# Side-chain preferences of a minibinder against calcium-binding protein 39

An aspartate sits midway along one helix of the target site, a negative charge set among leucines and valines. The target is calcium-binding protein 39 from flowering plants (Mesangiospermae), and the binder is a 66-residue miniprotein that faces it with helices 2 and 3. All structures and effects described here are computed predictions for the interface, and none has been measured.

Target sequence: MSFSFFKPSRPKTPQELVKAIKDCLTALDAKIVAEVQALKKALEEVEKNFATMRVMLCGDGEVEPNMDQVSQLTLEICKEDVLALFIHKLPILGWEARKDLVHCWSILLKQKGDSTYCCVQYLENHLELLDFLVVSYDNKEIALNCGNILRECIK

Starting binder sequence: MKKEFEELLKEIKDPELAKKILNLTDLFEKYLKEKLKKGEISKKEFEERMEKYYKVIIALIKKINQ

Computed backbone of the complex, before any changes:
């Protein structure tokens, strides 16, 4: 058992300092790897859920979408502020997720319930999202996605 | 860019599309004017953001007309 509280810290020797530096830098590698793997896994889950969402909204070419399900999905997306998440997360999404999002976007904007377009109304009340898209149009990695989303907003 | 934007709007064959673009533009300008009034952005930032908005919308209109 160490009694470090009885002894004040002493200066490290050069050998002790180099060891401490090596250990700290090596520990960063392991931490970075873990964070990268966690992000990769999270992005894979987003891709799976976005593909499911796209199939629910658009069908998969063999099965037509269920319109009651499409209506309810649209209402939940508006209710839970998920449209804001779609826009704000564009820069970190993978290409497949962004493509699915753009497809879903056009369908969502066309959904009309009780004579109102809830997603259009949401955007008109959250113009900071439009501002984000305009600014993000300069980002070459997502410029195409931003443009397609904006095009659907002006149609 | 505003002048070019207005000229392109006159060239749009679909009057409903032109109305939607004008409405969205009015809403966006109002949004930025409110931020300017609250001191959240400067007059320079307002002018720069409106210029960027026009540039982006002009590019989109040109792609629609292709």
């Amino acid at each position: 058992m160490s009694f470090s509280f009885f002894k004040p810290s002493r200066p490290k020797t050069p050998q002790e300092l180099v060891k401490a530096i090596k250990d700290c830098l090596t520990a960063l590698d392991a931490k970075i790897v873990a964070e990268v793997q966690a992000l990769k896994k999270a992005l894979e889950e987003v891709e799976k859920n976005f593909a499911t969402m796209r199939v629910m909204l658009c069908g998969d070419g063999e099965v037509e979408p269920n319109m009651d399900q499409v209506s309810q999905l649209t209402l939940e997306i508006c209710k839970e502020d998920v449209l804001a998440l779609f826009i704000h997360k564009l820069p970190i999404l993978g290409w497949e997720a962004r493509k699915d999002l753009v497809h879903c976007w056009s369908i969502l904007l066309k959904q009309k319930g009780d004579s109102t377009y809830c997603c259009v109304q949401y955007l008109e009340n959250h113009l900071e999202l439009l501002d984000f898209l305009v600014v993000s149009y300069d980002n070459k990695e997502i410029a195409l996605n931003c443009g397609n989303i904006l095009r659907e907003c002006i149609k | 860019m505003k002048k070019e934007f207005e000229e392109l709007l006159k060239e749009i064959k679909d009057p409903e599309l032109a109305k939607k673009i004008l409405n969205l533009t009015d809403l966006f300008e109002k949004y930025l004017k409110e931020k300017l009034k609250k001191g959240e952005i400067s007059k320079k930032e307002f002018e720069e953001r409106m210029e960027k908005y026009y540039k982006v919308i002009i590019a989109l209109i040109k792609k629609i007309n292709q």

Each mutant is compared with the parent sequence, meaning the best design up to that point. Mutations always refer to the binder.

## The central aspartate and the edge of the site

The first mutant combines Y31L and R49Y. Binder Y31 lies against target L127, E128 and the central aspartate, D131, while binder R49 forms a salt bridge with D131 and touches V135. Versus the parent sequence, this variant is probably a much weaker binder. It cannot be placed reliably on the target. Losing both a broad ring and a positive charge near D131 may be responsible, although the two effects cannot be separated.

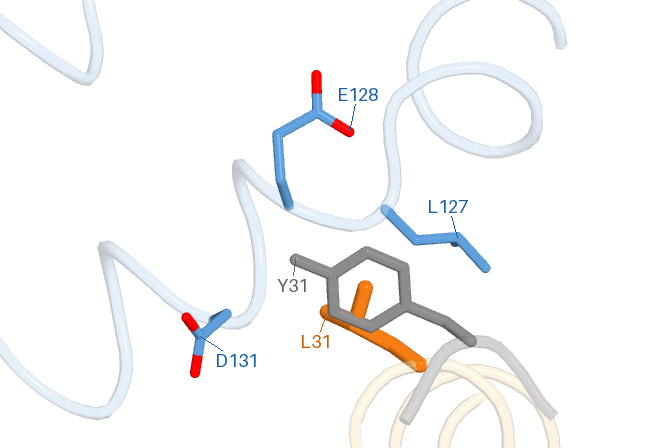
Y31L beside target L127, E128 and D131, with the old side chain in gray, the new one in orange and target residues in blue. Dashes in these pictures mark polar contacts in a single prediction; the discussion ignores those that don't recur across predictions.

K20F and F28Q alter helix 2, where K20 hydrogen-bonds to the backbone of target K155 and F28 rests on target L130 and D131. Under these mutations, predicted affinity moves downward, and the binding geometry becomes uncertain. Phenylalanine cannot donate the lysine's hydrogen bond, and glutamine offers L130 less nonpolar surface, so either could contribute.

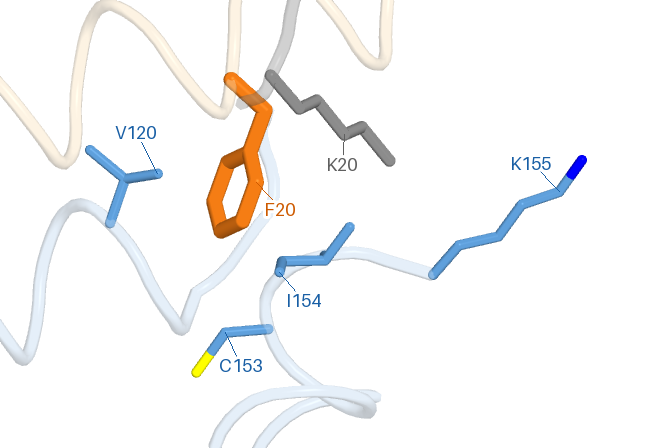
K20F near target C153, I154 and K155.

## Helix 3 and the surface around target R151

L60W enlarges a binder leucine that contacts target G147 and L150. The mutation is predicted to disfavor binding. No dependable complex emerges, which suggests that there is too little room here for an indole ring.

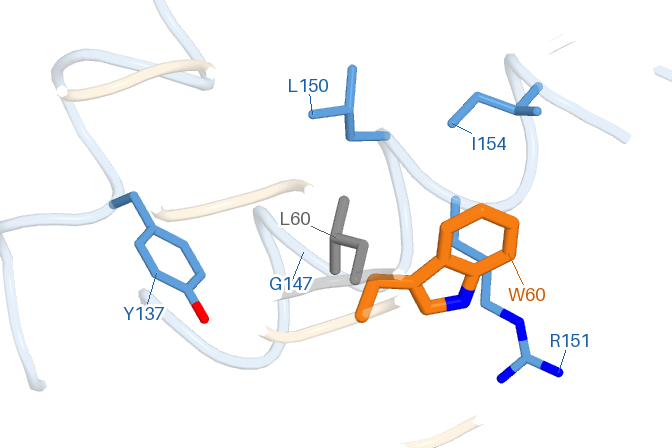
L60W among target Y137, G147, L150, R151 and I154.

L60A shrinks the same leucine and is paired with K63Q, which replaces a lysine lying close to the like charge of target R151. This variant is probably as good a binder as the parent sequence. A60 touches R151, Q63 only grazes it, and binder I64 loses contact with it. Elsewhere, binder V56 reaches L150, F28 reaches V134 and K35 pairs with D131. The leucine's bulk seems dispensable, though gains and losses may be cancelling.

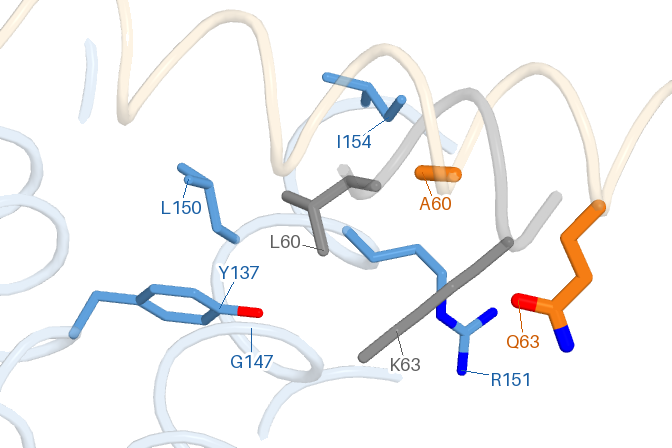
L60A and K63Q near target G147, L150, R151 and I154.

## Around target D131 and V134

K63Q recurs with F28Y, which adds a hydroxyl to the ring lying on target L130 and D131. Predicted affinity moves upward, and both mutations enter the parent sequence. Y28 keeps the ring's contacts and hydrogen-bonds to D131, while Q63 hydrogen-bonds to R151. Satisfying the carboxylate and relieving charge repulsion are both plausible benefits, but neither mutation is tested alone.

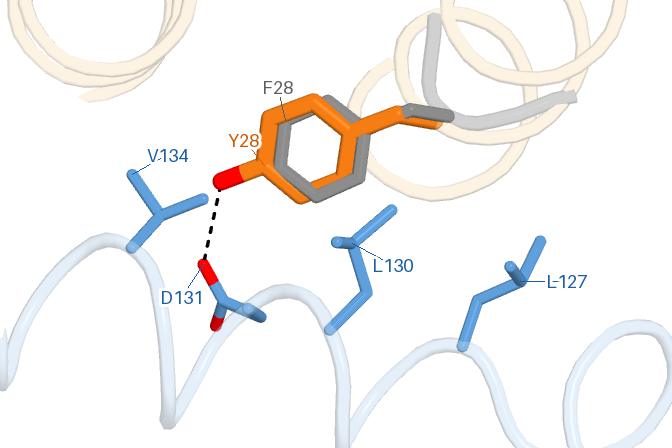
F28Y beside target L127, L130, D131 and V134.

R49I replaces the binder arginine that bridges to target D131 and touches V135. It is predicted to disfavor binding strongly, and the model finds no convincing arrangement of the two chains. Isoleucine is short and uncharged, so this single mutation points to the arginine's reach and charge as important.

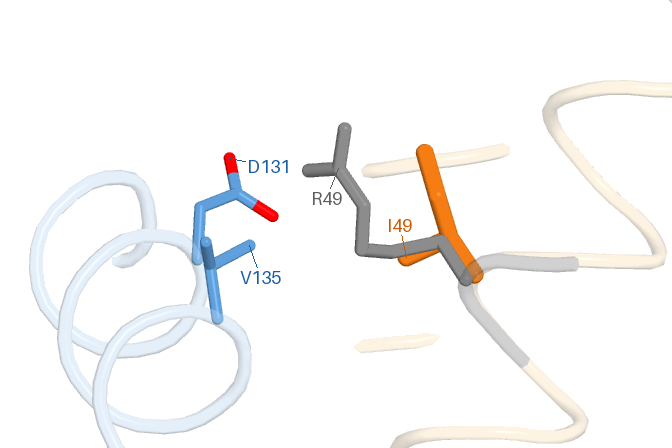
R49I opposite target D131 and V135.

Y53W enlarges a binder ring that rests on target V134. The variant is probably about equal to the parent sequence, which is retained. W53 extends to L130 and binder L17 meets K155, but binder Y28 loses L130. The larger ring may simply take over surface that its neighbor already covered.

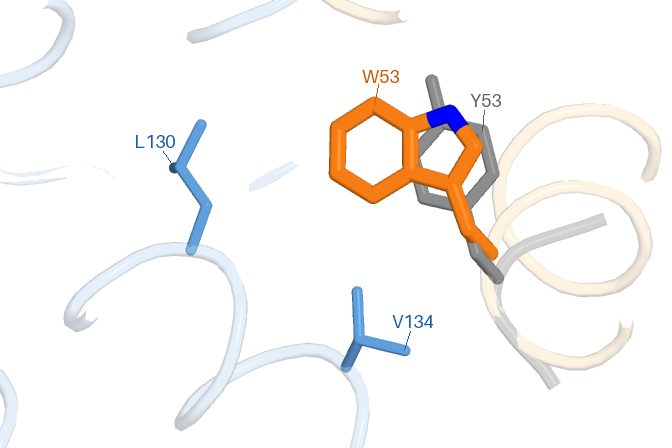
Y53W near target L130 and V134.

K20L and R49S together remove the hydrogen bond to the target K155 backbone and the salt bridge to D131. Computed affinity falls sharply, and the binder has no well-defined placement. The result agrees with the earlier loss of R49 alone, leaving the share due to K20L unknown.

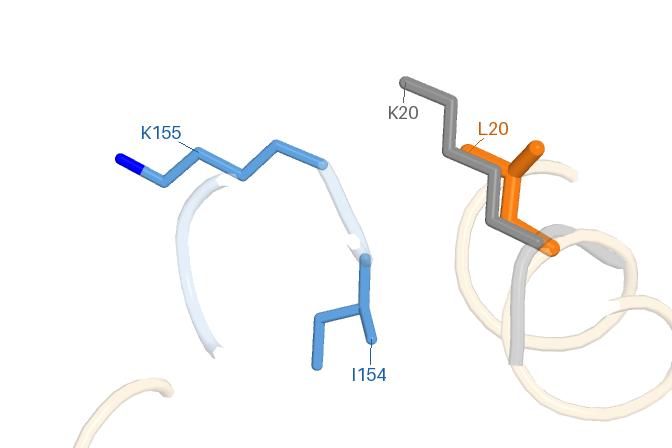
K20L beside target I154 and K155.

## The nonpolar surface and its polar border

I21V trims a residue that now only brushes target I154, and V56I lengthens one that contacts target Y137. The pair is predicted to favor binding and is carried forward. V21 settles against I154, and I56 spans V134 and Y137. In addition, binder N23 hydrogen-bonds to E124, Y28 reaches V134 and R49 lies closer along D131. These scattered gains suggest that the helices seat better as a whole.

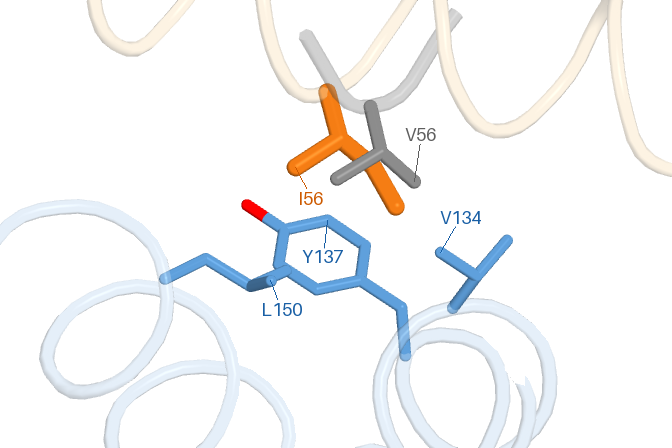
V56I near target V134, Y137 and L150.

R49S returns with I64D, changing both the arginine at target D131 and V135 and an isoleucine lying on target R151 and I154. This variant is probably a far weaker binder. D64 forms a salt bridge with R151, but S49 scarcely reaches D131 or V134, and the bond from N23 to E124 disappears. The new ion pair evidently does not make up for the lost arginine and nonpolar contact.

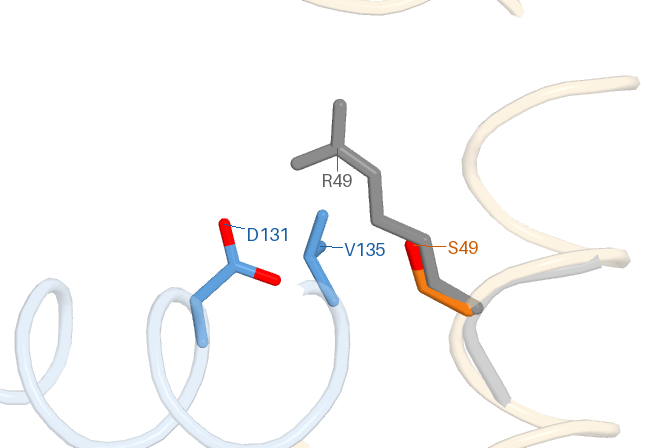
R49S opposite target D131 and V135.

Y28V and L32Y shift a tyrosine one turn along helix 2. In the parent sequence, Y28 covers target L130, D131 and V134 and hydrogen-bonds to D131, which L32 hardly contacts. Predicted affinity drops steeply. Y32 supplies a hydrogen bond to D131, but V28 retains only a glancing contact with L130. Binder L24, I56 and I57 gain nonpolar contacts, while N23 and L27 lose E124. A hydrogen bond to D131 appears insufficient without the ring at position 28.

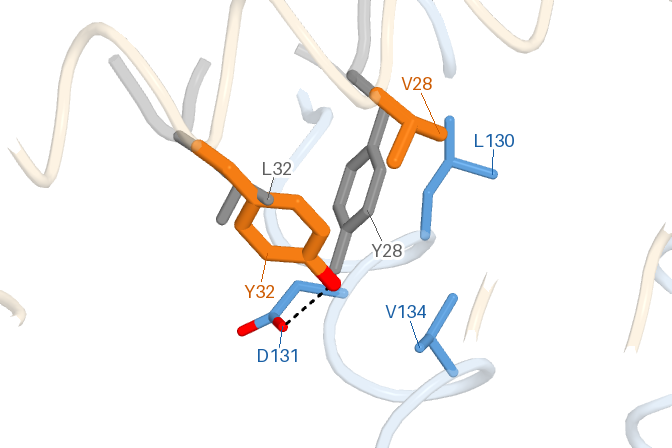
Y28V and L32Y around target L130, D131 and V134.

L27Y enlarges a leucine against target E124 and L127, while K52R replaces a lysine that touches target V134 and pairs with D138. Together they are predicted to disfavor binding strongly. Y27 keeps the same partners, and R52 keeps the salt bridge and adds hydrogen bonds to the backbone of V134 and V135. N23 loses its bond to E124, but the contacts do not explain so large a decline.

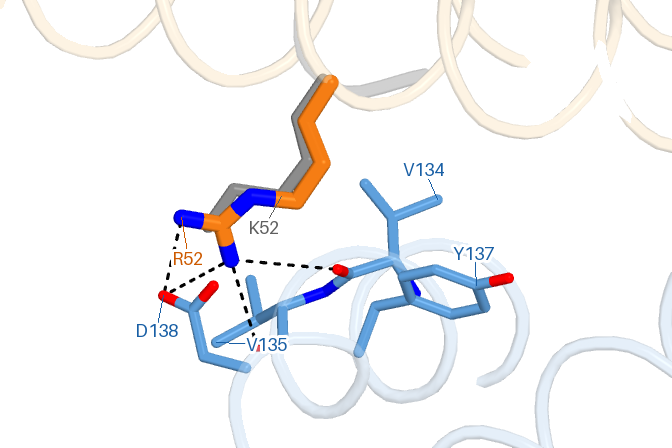
K52R near target V134, V135, Y137 and D138.

L27F places another ring at the same leucine position, accompanied by Y53F, which removes the hydroxyl from the tyrosine on target V134. The variant is probably the weaker binder. Both residues keep their partners and binder L24 gains I154, but N23 again loses E124. A ring at position 27 may fit less well than leucine, although both mutants that suggest this carry a second mutation.

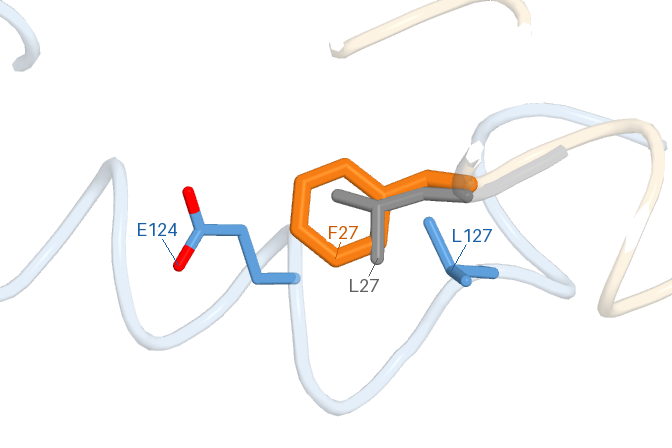
L27F beside target E124 and L127.

K55F changes a helix 3 lysine with no persistent target contact. Predicted affinity does not move appreciably, and K55 stays. F55 touches target Y137, but this peripheral contact apparently adds little.

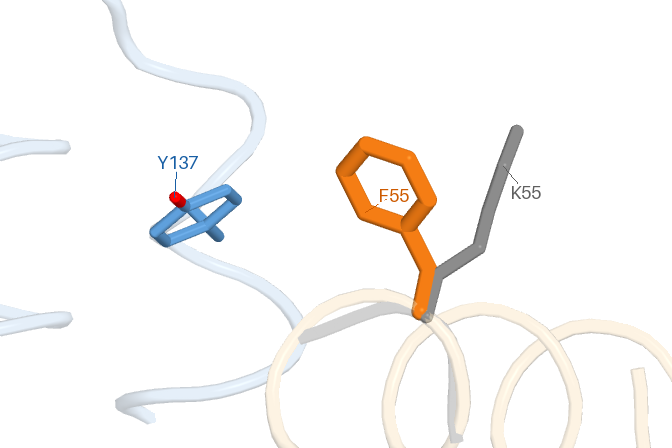
K55F next to target Y137.

Y31F removes the hydroxyl from the ring over target L127, E128 and D131, and K52L removes the charge paired with target D138. The combination is predicted to disfavor binding. F31 keeps the same neighbors and L52 still touches V134, but the salt bridge is gone. That is the most visible likely cause, though the hydroxyl may also matter.

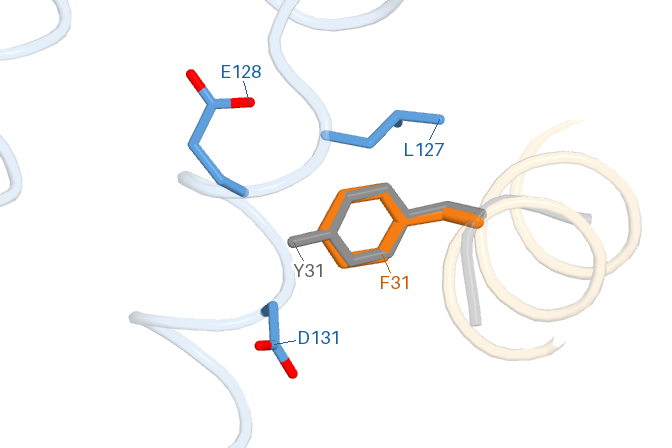
Y31F against target L127, E128 and D131.

## Positions 60, 26, 28, 53 and 21 of the binder

L60S shortens the leucine that now contacts target L150 and R151. Versus the parent sequence, this variant is probably the stronger binder, and S60 is adopted. The serine touches R151, and binder I56 shifts from V134 to L150. A small residue may let helix 3 settle more comfortably. This fits the predicted loss with tryptophan and the tolerance of alanine, which was tested alongside K63Q in an earlier background.

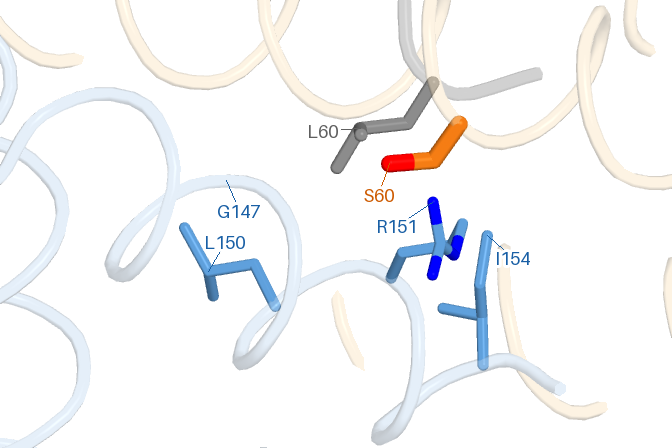
L60S near target G147, L150, R151 and I154.

D26N neutralizes a helix 2 residue that makes no lasting contact with the target. Computed affinity is essentially unchanged, and D26 is kept. N26 also stays clear of the target, which probably explains the indifference.

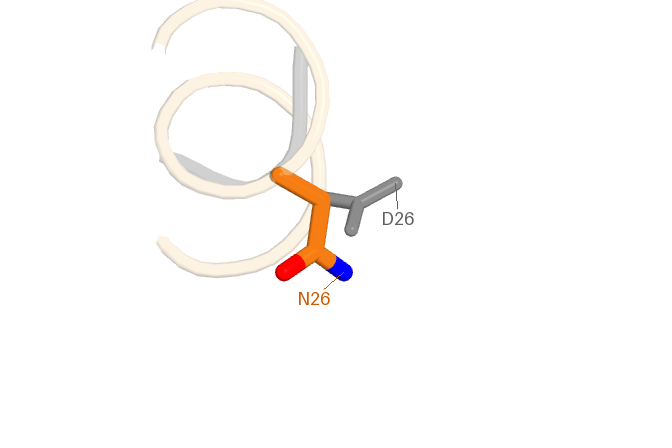
D26N, with no target residue close enough to be drawn.

Y28T and Y53M remove the ring over target L130, D131 and V134 and the neighboring ring on V134. They are predicted to disfavor binding strongly, and no trustworthy bound structure results. Position 53 is a confounding factor, but every mutant lacking an aromatic residue at position 28 fares worse than its parent.

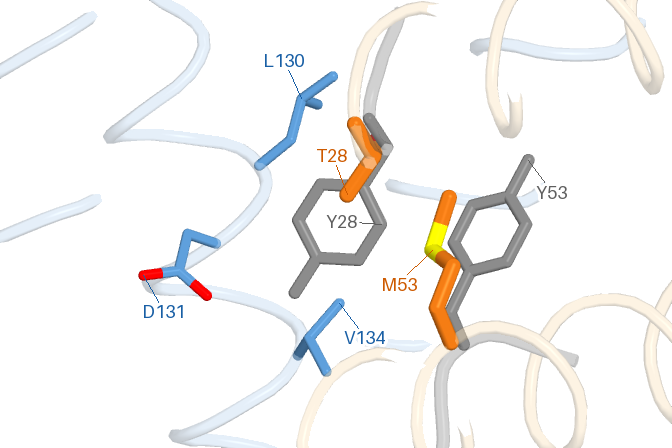
Y28T and Y53M near target L130, D131 and V134.

V21I restores the original isoleucine where valine contacts target I154. The variant is probably the weaker binder, so V21 remains. I21 still touches I154, but binder L17 and K20 lose it, with K20 leaning on K155 instead. The extra carbon may hold its neighbors away from I154. This isolated reversal supports a contribution from I21V to the earlier paired gain.

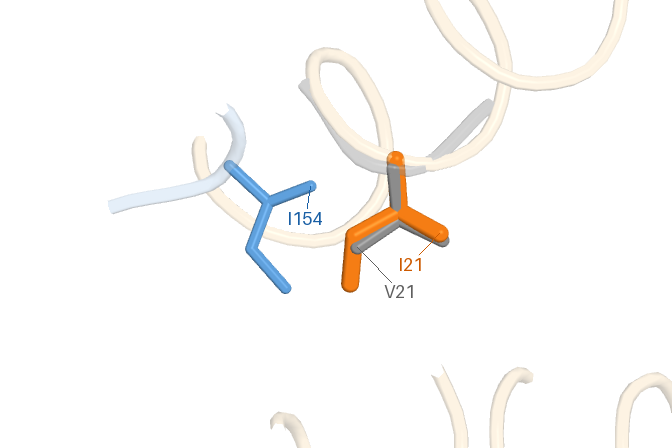
V21I beside target I154.

## The complete interface

The best design carries I21V, F28Y, V56I, L60S and K63Q. It is predicted to bind far better than the starting sequence, and its interface is modelled with confidence.

Final binder sequence: MKKEFEELLKEIKDPELAKKVLNLTDLYEKYLKEKLKKGEISKKEFEERMEKYYKIIIASIKQINQ

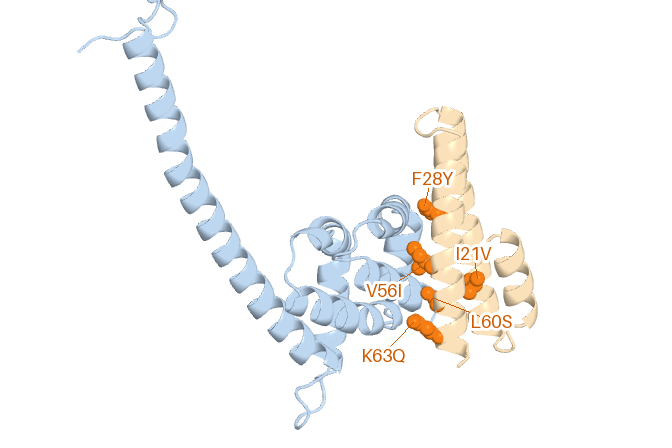
The final complex, with the target in pale blue, the binder in pale orange and side chains that differ from the start as orange spheres.

Around target D131, the predictions favor positive charge combined with aromatic cover. Binder R49 and K35 form salt bridges to it, Y28 hydrogen-bonds to it while covering L130 and V134, and Y31 lies across L127, E128 and D131. A lysine at position 52 appears to suit target D138.

Toward target Y137, L150 and I154, the predictions favor aliphatic residues of well-matched size, including V21 and I56, with L24, I57 and I64 also lying against I154. Target R151 is best met by a small residue at position 60, and the preferred design has a neutral hydrogen-bonding glutamine at 63. At the edges, K20 bonds to the backbone of target K155 and N23 to E124.

The predictions argue most clearly against replacing R49, placing tryptophan at 60 or enlarging V21. Paired mutations also caution against losing the ring at 28, introducing one at 27 or removing the charge at 52. Added contacts such as those of W53 and F55 bring no predicted benefit.